Substitutions in an antibody Fv against a regulatory protein

The target is a regulatory protein, or possibly one domain of it: MPLDNKPIDVNRLGRLRVEIAPEPRTTQEGEQRRDREGNPLWITSLSVRQPEGRRVDTIDVTTSGQPQGLTEGGEVKVTNLWANDWAFEGRSGTTYRADAITPVQGSVPGSAPAAPAAAPRGKSAGGDA

The starting Fv, with its heavy chain (HC) and light chain (LC) each numbered sequentially, is: VH: EVQLVESGGGLVQPGGSLRLSCAASGFTFDDYNMNWVRQAPGKGLEWVGQIETKADGGTTHYAESVKGRFTISRDDSKNSLYLQMNSLKTEDTAVYYCARSGEGLPGGLDYWGQGTTVTVSS VL: DIVMTQTPLSLSVTPGQPASISCKSSQSLVIIPELEAFNWVLQKPGQSPQRLIYEASYRSSGVPDRFSGSGSGTDFTLKISRVEAEDVGVYYCMQYLETPTFGQGTKLEIK

The two are predicted to dock like this:
């Protein structure tokens, strides 16, 4: 039986940047999903720049609660990244979860202002399965 | 807005045949798996069968109690679901509901019609 | 087939009091984390069934917030915080991980 959750050593992933700002992770009917403790789930799309080579990958990372201070294109730090591989009816994929996604402050004091992201996405929960 | 309206129920003798229809509106019928569920008088709900979308192969699935006697079909151009019931038995007496599978992988039953009554009696 | 077992099968409640219905499946209904193939369905007297709760814990549109669903894996619970007269009917749990199956139903009455 494969491991349900696999920890990812974020120090070996290279640079992480926001591709899509945080938004509510929703069911197909538009309700915001919640974890087992009732905390609202948020999803953030991050680019992953490999430390060597020219490859850039994109992952969608779920957190409990809205990450603050993120802007598109901004570099981020991810705390306790976990992957869960799934397979169902001949389809497969990976879901990613983290405890936090925080902005990396640049060489200039005063990082980008926190962006409010209250509007739900129209995407369905079916994409998660 | 989503509406499912069943028709075609009635009184039929054992061994007879009956064809039920379900007219759908308020959604893109082609995109949804469709189901039949029945309820015998004074009893609980029993799933009868499902037909998948054409995009998923149009495959039908049946409860063991009706396999070989019932046939589900759909006509996407008419937004209609059908249940052909052959070799009817008295235990097929029930209210028959049309139900839509919800979106997702898999989808649950999210909308139900009003039902049509089938009585199999001598 | 996945067997769905409801308890109790009948429930008589004074208006304004809470009610709780349990459903146990013969196998886990989890597809991926936070996604259970489990619904609650209500059939009011003389009416067709209607979906009440989907994916174990999400209320269908128009369902009052006094209804809440919880649980995961094999054990699921529907709670009504304050029962009203309009809540009478038969409550069914159902799974849709594979061939859909229903619990036996729980009849809720006002005493």

All structures and outcomes described here come from computation, and none is measured by experiment.

Trial 1 makes the framework substitution LC Y54P. The tyrosine hydrogen-bonds to target T27 and rests against both T27 and E29. Predicted binding is reduced, and the starting design remains the current lead. The variant cannot be placed reliably on the target. Proline has neither the aromatic ring nor the hydroxyl, and it may also distort the local backbone.

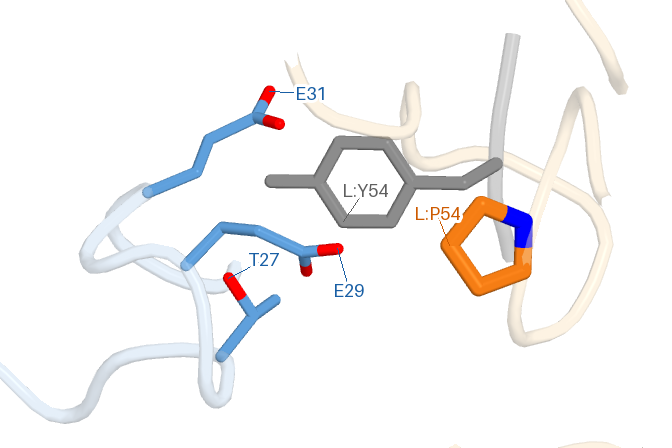
LC Y54P, with the old side chain in gray, the new one in orange, and target T27, E29 and E31 in blue. Only one of the repeated predictions is pictured each time, with dashes for its possible hydrogen bonds; a bond that most other predictions lack is treated as absent in the text.

Trial 2 pairs HC L105I in CDR-H3 with LC E55D in CDR-L2. The leucine touches target F88, R91 and A129, and the glutamate forms a salt bridge with target R33. Predicted binding is essentially unchanged, so neither is kept. Isoleucine trades target A129 for W86 and aspartate retains the bridge, which suggests that both preserve the chemistry that matters.

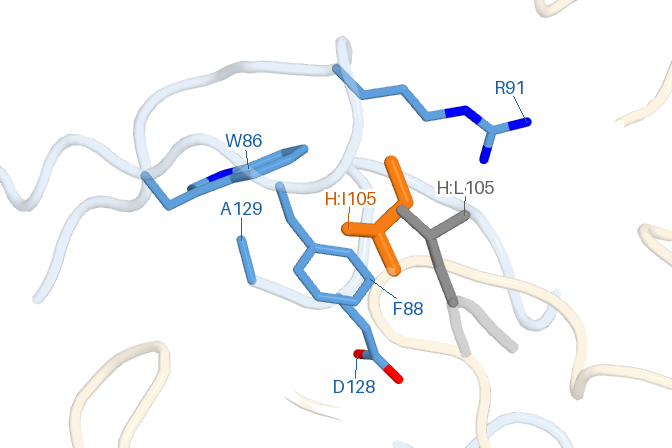
HC L105I beside target W86, F88, R91 and A129.

Trial 3 alters three consecutive CDR-H3 residues with HC E103N, G104Y and L105Q. HC E103 lies against target Q28, HC G104 grazes it, and HC L105 meets target F88, R91 and A129. Predicted affinity holds about level, and the current lead stays. The asparagine and tyrosine only brush target R91, as the glutamine does target Q28 and R33. The original contacts of this stretch therefore seem dispensable.

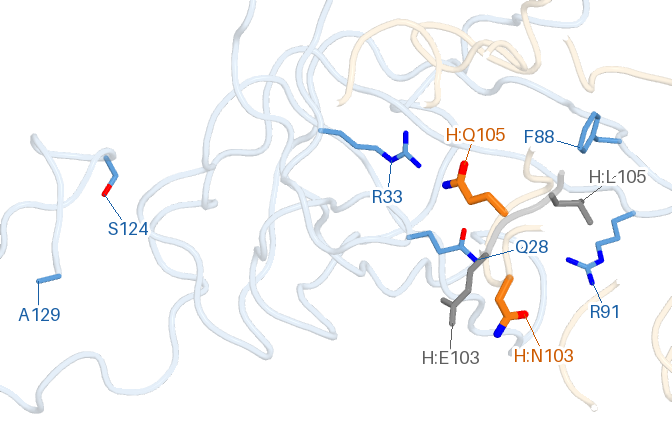
HC L105Q and E103N with target Q28, R33, F88 and R91.

Trial 4 shortens the glutamate lying against target Q28 through HC E103D. By the model, the variant is about as likely to bind as the current lead, and it is set aside. A backbone hydrogen bond to target Q28 replaces the packing, apparently an even exchange.

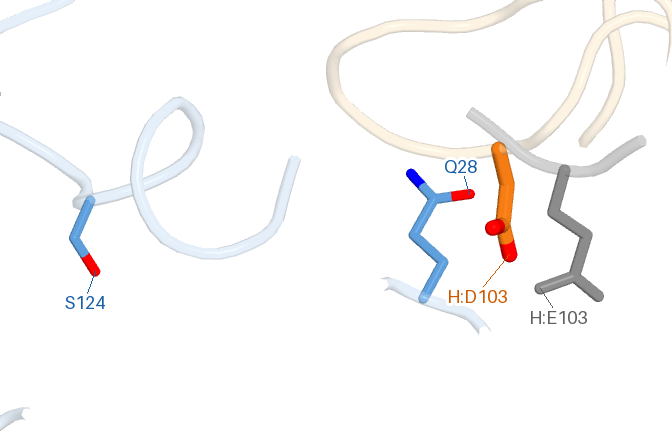
HC E103D near target Q28 and S124.

Trial 5 combines HC E103T, LC P33S and LC Y58T. The glutamate contacts target Q28, and the CDR-L1 proline contacts target N84. The CDR-L2 tyrosine lies across target T27 and R33 and hydrogen-bonds to the backbone of target R34. Predicted affinity falls sharply, and all three are discarded. No dependable bound structure emerges. Losing the well-connected tyrosine is a plausible cause, but serine may also loosen a loop that proline stiffens.

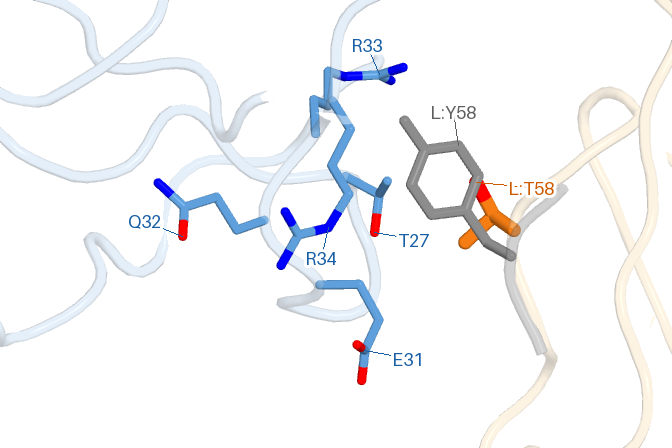
LC Y58T, with the variant overlaid on the earlier design's pose, near target T27, R33 and R34.

Trial 6 makes LC I32V in CDR-L1, where isoleucine sits against target W86. Predicted binding is little changed, and isoleucine stays. Valine still meets target W86 and also touches T95, so a slightly smaller branched hydrocarbon appears to serve equally well.

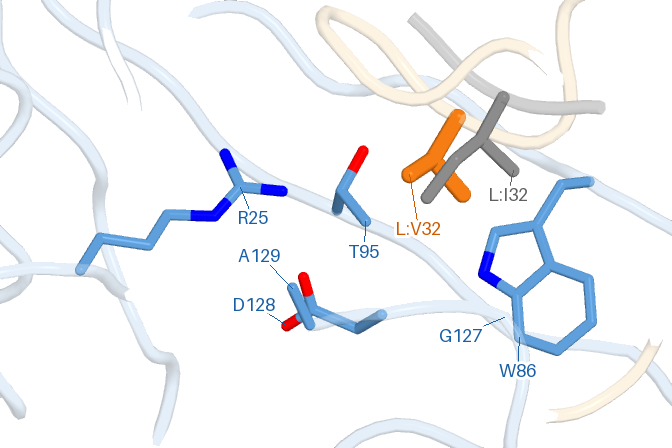
LC I32V beside target W86 and T95.

Trial 7 brings together HC G104K, HC L105G and LC E34Y. The glycine grazes target Q28, and the leucine touches target F88, R91 and A129. The CDR-L1 glutamate contacts target L41 and forms a salt bridge with target R97. Predicted binding is improved, and this variant becomes the current lead. The tyrosine gives up the bridge but lies against target D35, R36 and L41, while the lysine finds no stable partner and the new glycine only skims target E89. The broad ring may explain the gain, although no variant separates its effect from the CDR-H3 changes.

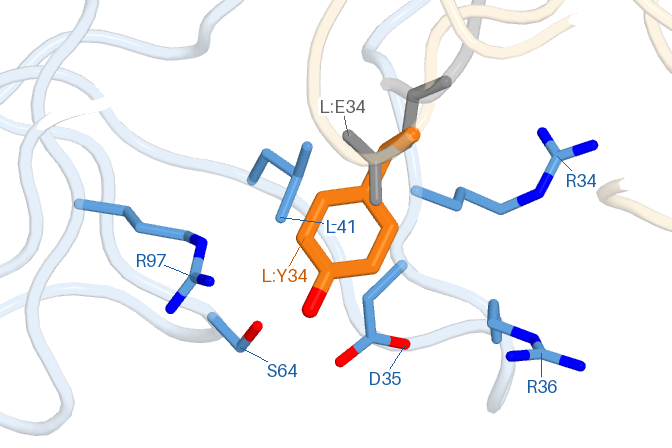
LC E34Y among target D35, R36, L41 and R97.

Trial 8 makes HC P106R, replacing a CDR-H3 proline that rests on target F88. Predicted affinity rises, and the substitution joins the current lead. Arginine reaches target Q28, D128 and A129 and hydrogen-bonds to the backbone of the last two, while LC I32 gains a contact with target A129. This longer reach probably outweighs the cost of placing a positive charge near target R33.

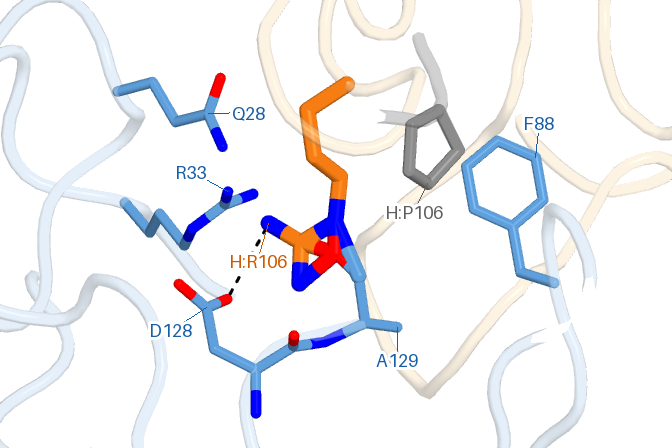
HC P106R, with the old binder overlaid on the new pose, near target Q28, R33, F88, D128 and A129.

Trial 9 couples HC D56N in CDR-H2 with HC R106F. In the current lead the aspartate forms a salt bridge with target R91, and the arginine contacts target Q28, D128 and A129. The model makes this variant more likely to bind, and both substitutions are carried forward. Phenylalanine settles against target Q28, F88 and A125. The asparagine has no lasting contact, and HC E103 loses a backbone hydrogen bond to target Q28. Aromatic packing and relief of the repulsion with target R33 may more than repay the lost polar bonds, but neither substitution is tested alone.

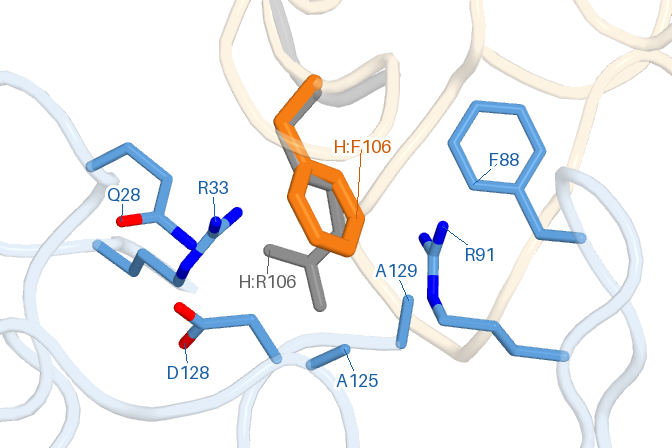
HC R106F among target Q28, R33, F88 and A125.

Trial 10 makes LC A37V, enlarging a CDR-L1 alanine that just reaches target F88. Predicted binding is reduced, so the alanine is retained. Valine makes fuller contact with target F88, and the contacts alone do not explain the loss. Its branched side chain may crowd neighbouring residues.

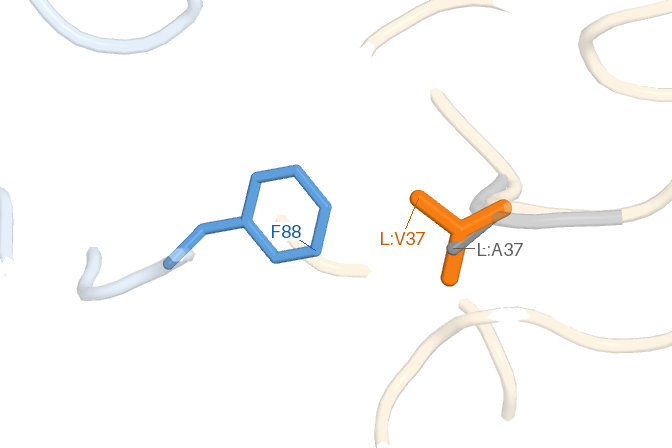
LC A37V next to target F88.

Trial 11 combines HC E103P, LC A37V and LC P100R. The glutamate now only grazes target Q28, the alanine grazes target F88, and the CDR-L3 proline has no consistent target contact. Predicted affinity stays about the same, and the set is not adopted. The new proline presses on target Q28 and the valine on F88. Target E89 gains a salt bridge from the arginine and a hydrogen bond from HC N33, but LC Y34 leaves target L41 and LC S72 loses its hydrogen bond to target R36. The gains may offset these losses and the cost of valine.

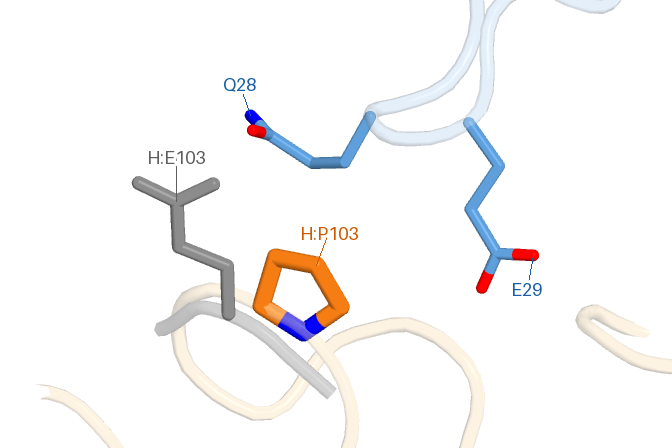
HC E103P beside target Q28 and E29.

Trial 12 changes CDR-L1 through LC I31V, I32N and L35I. LC I31 contacts target F88, LC I32 contacts target W86 and T95, and LC L35 contacts target R33. The variant is far less likely to bind, by the model, and is dropped. Target F88, W86 and R33 all keep their partners, but the asparagine exchanges target T95 for A129, and LC Y34 shifts from target D35 and R36 to T62. A polar amide may suit the tryptophan surface less well than isoleucine or valine and so unsettle the loop, though the other substitutions could contribute.

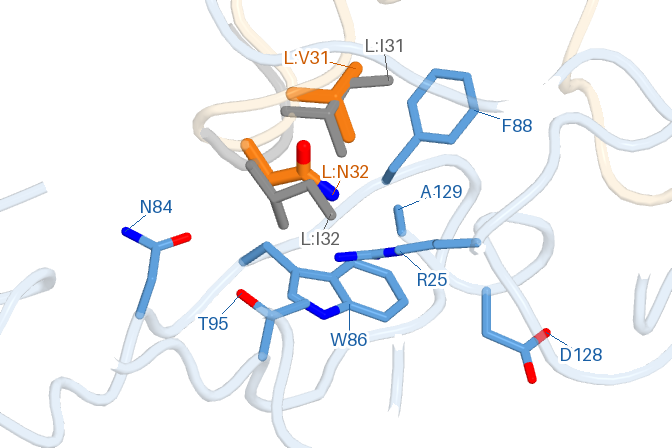
LC I32N and I31V with target W86, F88, T95 and A129.

Trial 13 joins LC L35I to the CDR-L3 substitutions LC E98R and T99L. The leucine leans on target R33, whereas the other two residues make no regular contact. Predicted binding is effectively unchanged, and the current lead stands. Isoleucine still meets target R33, and the new CDR-L3 residues remain off the interface, which probably explains why even a charge reversal is tolerated.

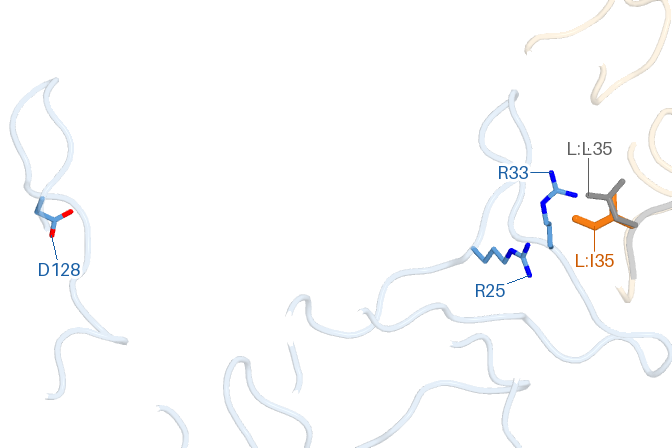
LC L35I near target R25, R33 and D128.

Trial 14 removes two aromatic rings with LC F38L and LC Y96A. The CDR-L1 phenylalanine has no persistent target contact, while the CDR-L3 tyrosine lies against target F88. Predicted affinity falls steeply, and neither is kept. The leucine stays clear of the target, and alanine scarcely reaches target F88. In addition, HC F106 parts from target Q28, LC L35 from target R33, and LC S72 from target R36. Such scattered losses suggest that one or both rings support the shape of the binding site.

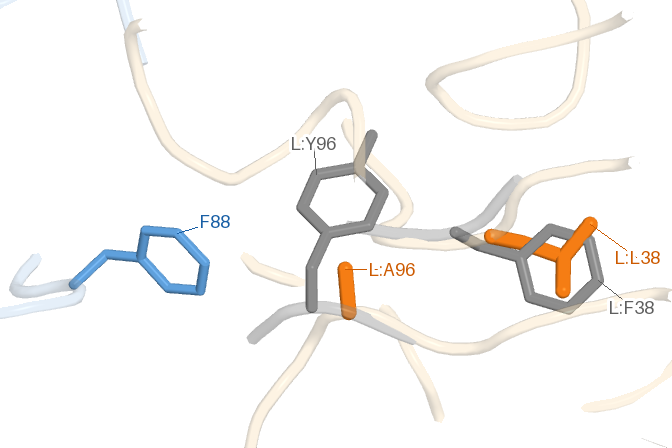
LC Y96A and F38L with target F88.

Trial 15 makes LC I32V, P33M and Y34T. The isoleucine touches target W86 and T95, the proline target N84, and the tyrosine target D35, R36 and L41. Predicted binding is greatly reduced, leaving the current lead in place. Valine keeps target W86, and methionine contacts target R97 while forming backbone hydrogen bonds to target R36 and N84. Threonine retains only target R36, and LC L35 loses target R33. Since LC I32V alone is neutral in the starting design, the likelier causes are the loss of the tyrosine's surface, the proline's rigidity, or both.

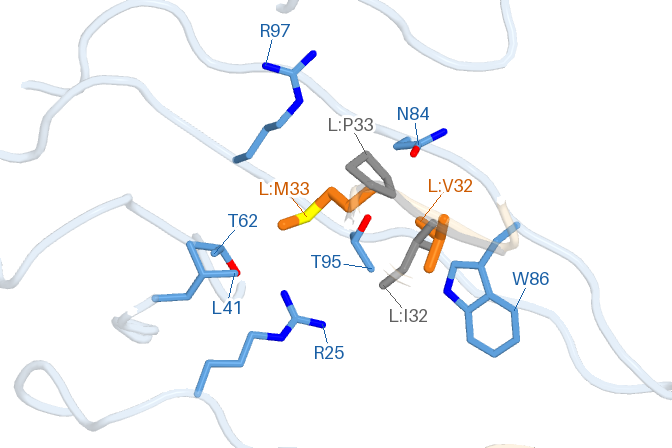
LC I32V and P33M beside target N84, W86, T95 and R97.

Trial 16 pairs LC L35I with LC Y96A, at residues that contact target R33 and F88 respectively. By the model, the variant is much less likely to bind, and it is rejected. Isoleucine holds its contact, but alanine hardly meets target F88, HC F106 again loses target Q28, and LC Y58 no longer rests on target R34. Because LC L35I is tolerated in trial 13 and both variants carrying LC Y96A fare poorly, the missing tyrosine is the probable cause.

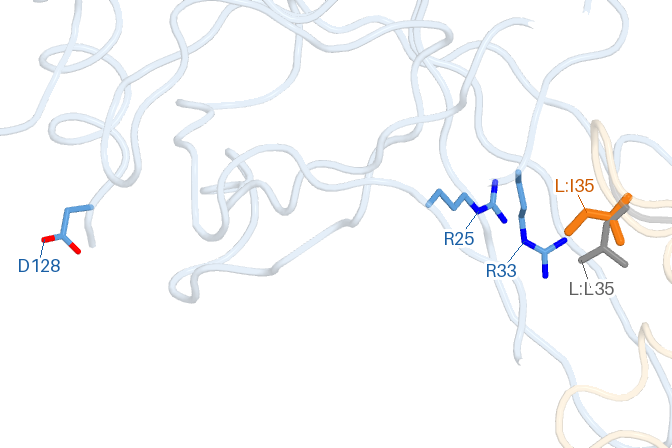
LC L35I with target R25, R33 and D128.

The best design overall comes from trial 9. It carries HC D56N, G104K, L105G and P106F together with LC E34Y, and its predicted binding is greatly improved over the start. In its confidently modelled interface, HC K104 also lies against target R91 and forms a backbone hydrogen bond to it.

Its sequence is: VH: EVQLVESGGGLVQPGGSLRLSCAASGFTFDDYNMNWVRQAPGKGLEWVGQIETKANGGTTHYAESVKGRFTISRDDSKNSLYLQMNSLKTEDTAVYYCARSGEKGFGGLDYWGQGTTVTVSS VL: DIVMTQTPLSLSVTPGQPASISCKSSQSLVIIPYLEAFNWVLQKPGQSPQRLIYEASYRSSGVPDRFSGSGSGTDFTLKISRVEAEDVGVYYCMQYLETPTFGQGTKLEIK

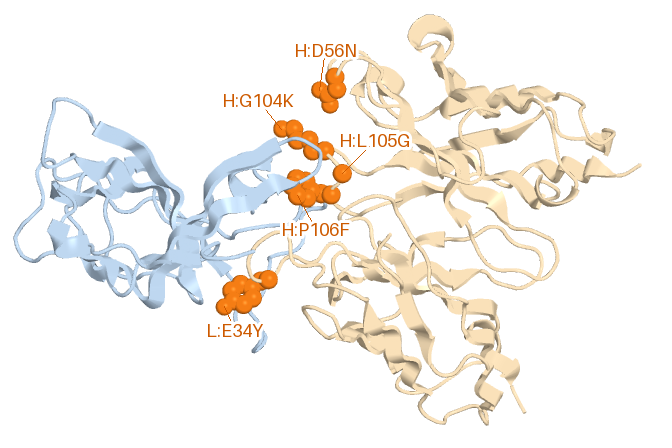
The whole final complex, with the target in pale blue, the binder in pale orange, and side chains that differ from the start as orange spheres.

For this target, the predictions favor a nonpolar cradle around target F88, built from aromatic rings at HC 106 and LC 96 and an aliphatic side chain at LC 31, with a small residue at LC 37. Beside it, they favor isoleucine or valine at LC 32 against target W86. Proline at LC 33 against target N84 and tyrosine at LC 34 across target D35, R36 and L41 also appear preferable, although that evidence comes from combined substitutions.

On the more polar part of the site, the favored design keeps tyrosines at LC 54 and LC 58 around target T27, where they supply both packing and hydrogen bonds. It also matches charges, pairing LC R51 with target E29, LC E36 with target R36, and an acidic residue at LC 55 with target R33. HC 103 to 105 and LC 98 and 99 appear to allow considerable variety. The predictions argue against replacing the interface tyrosines with small residues or proline, introducing a polar side chain at LC 32, or enlarging LC 37 on its own.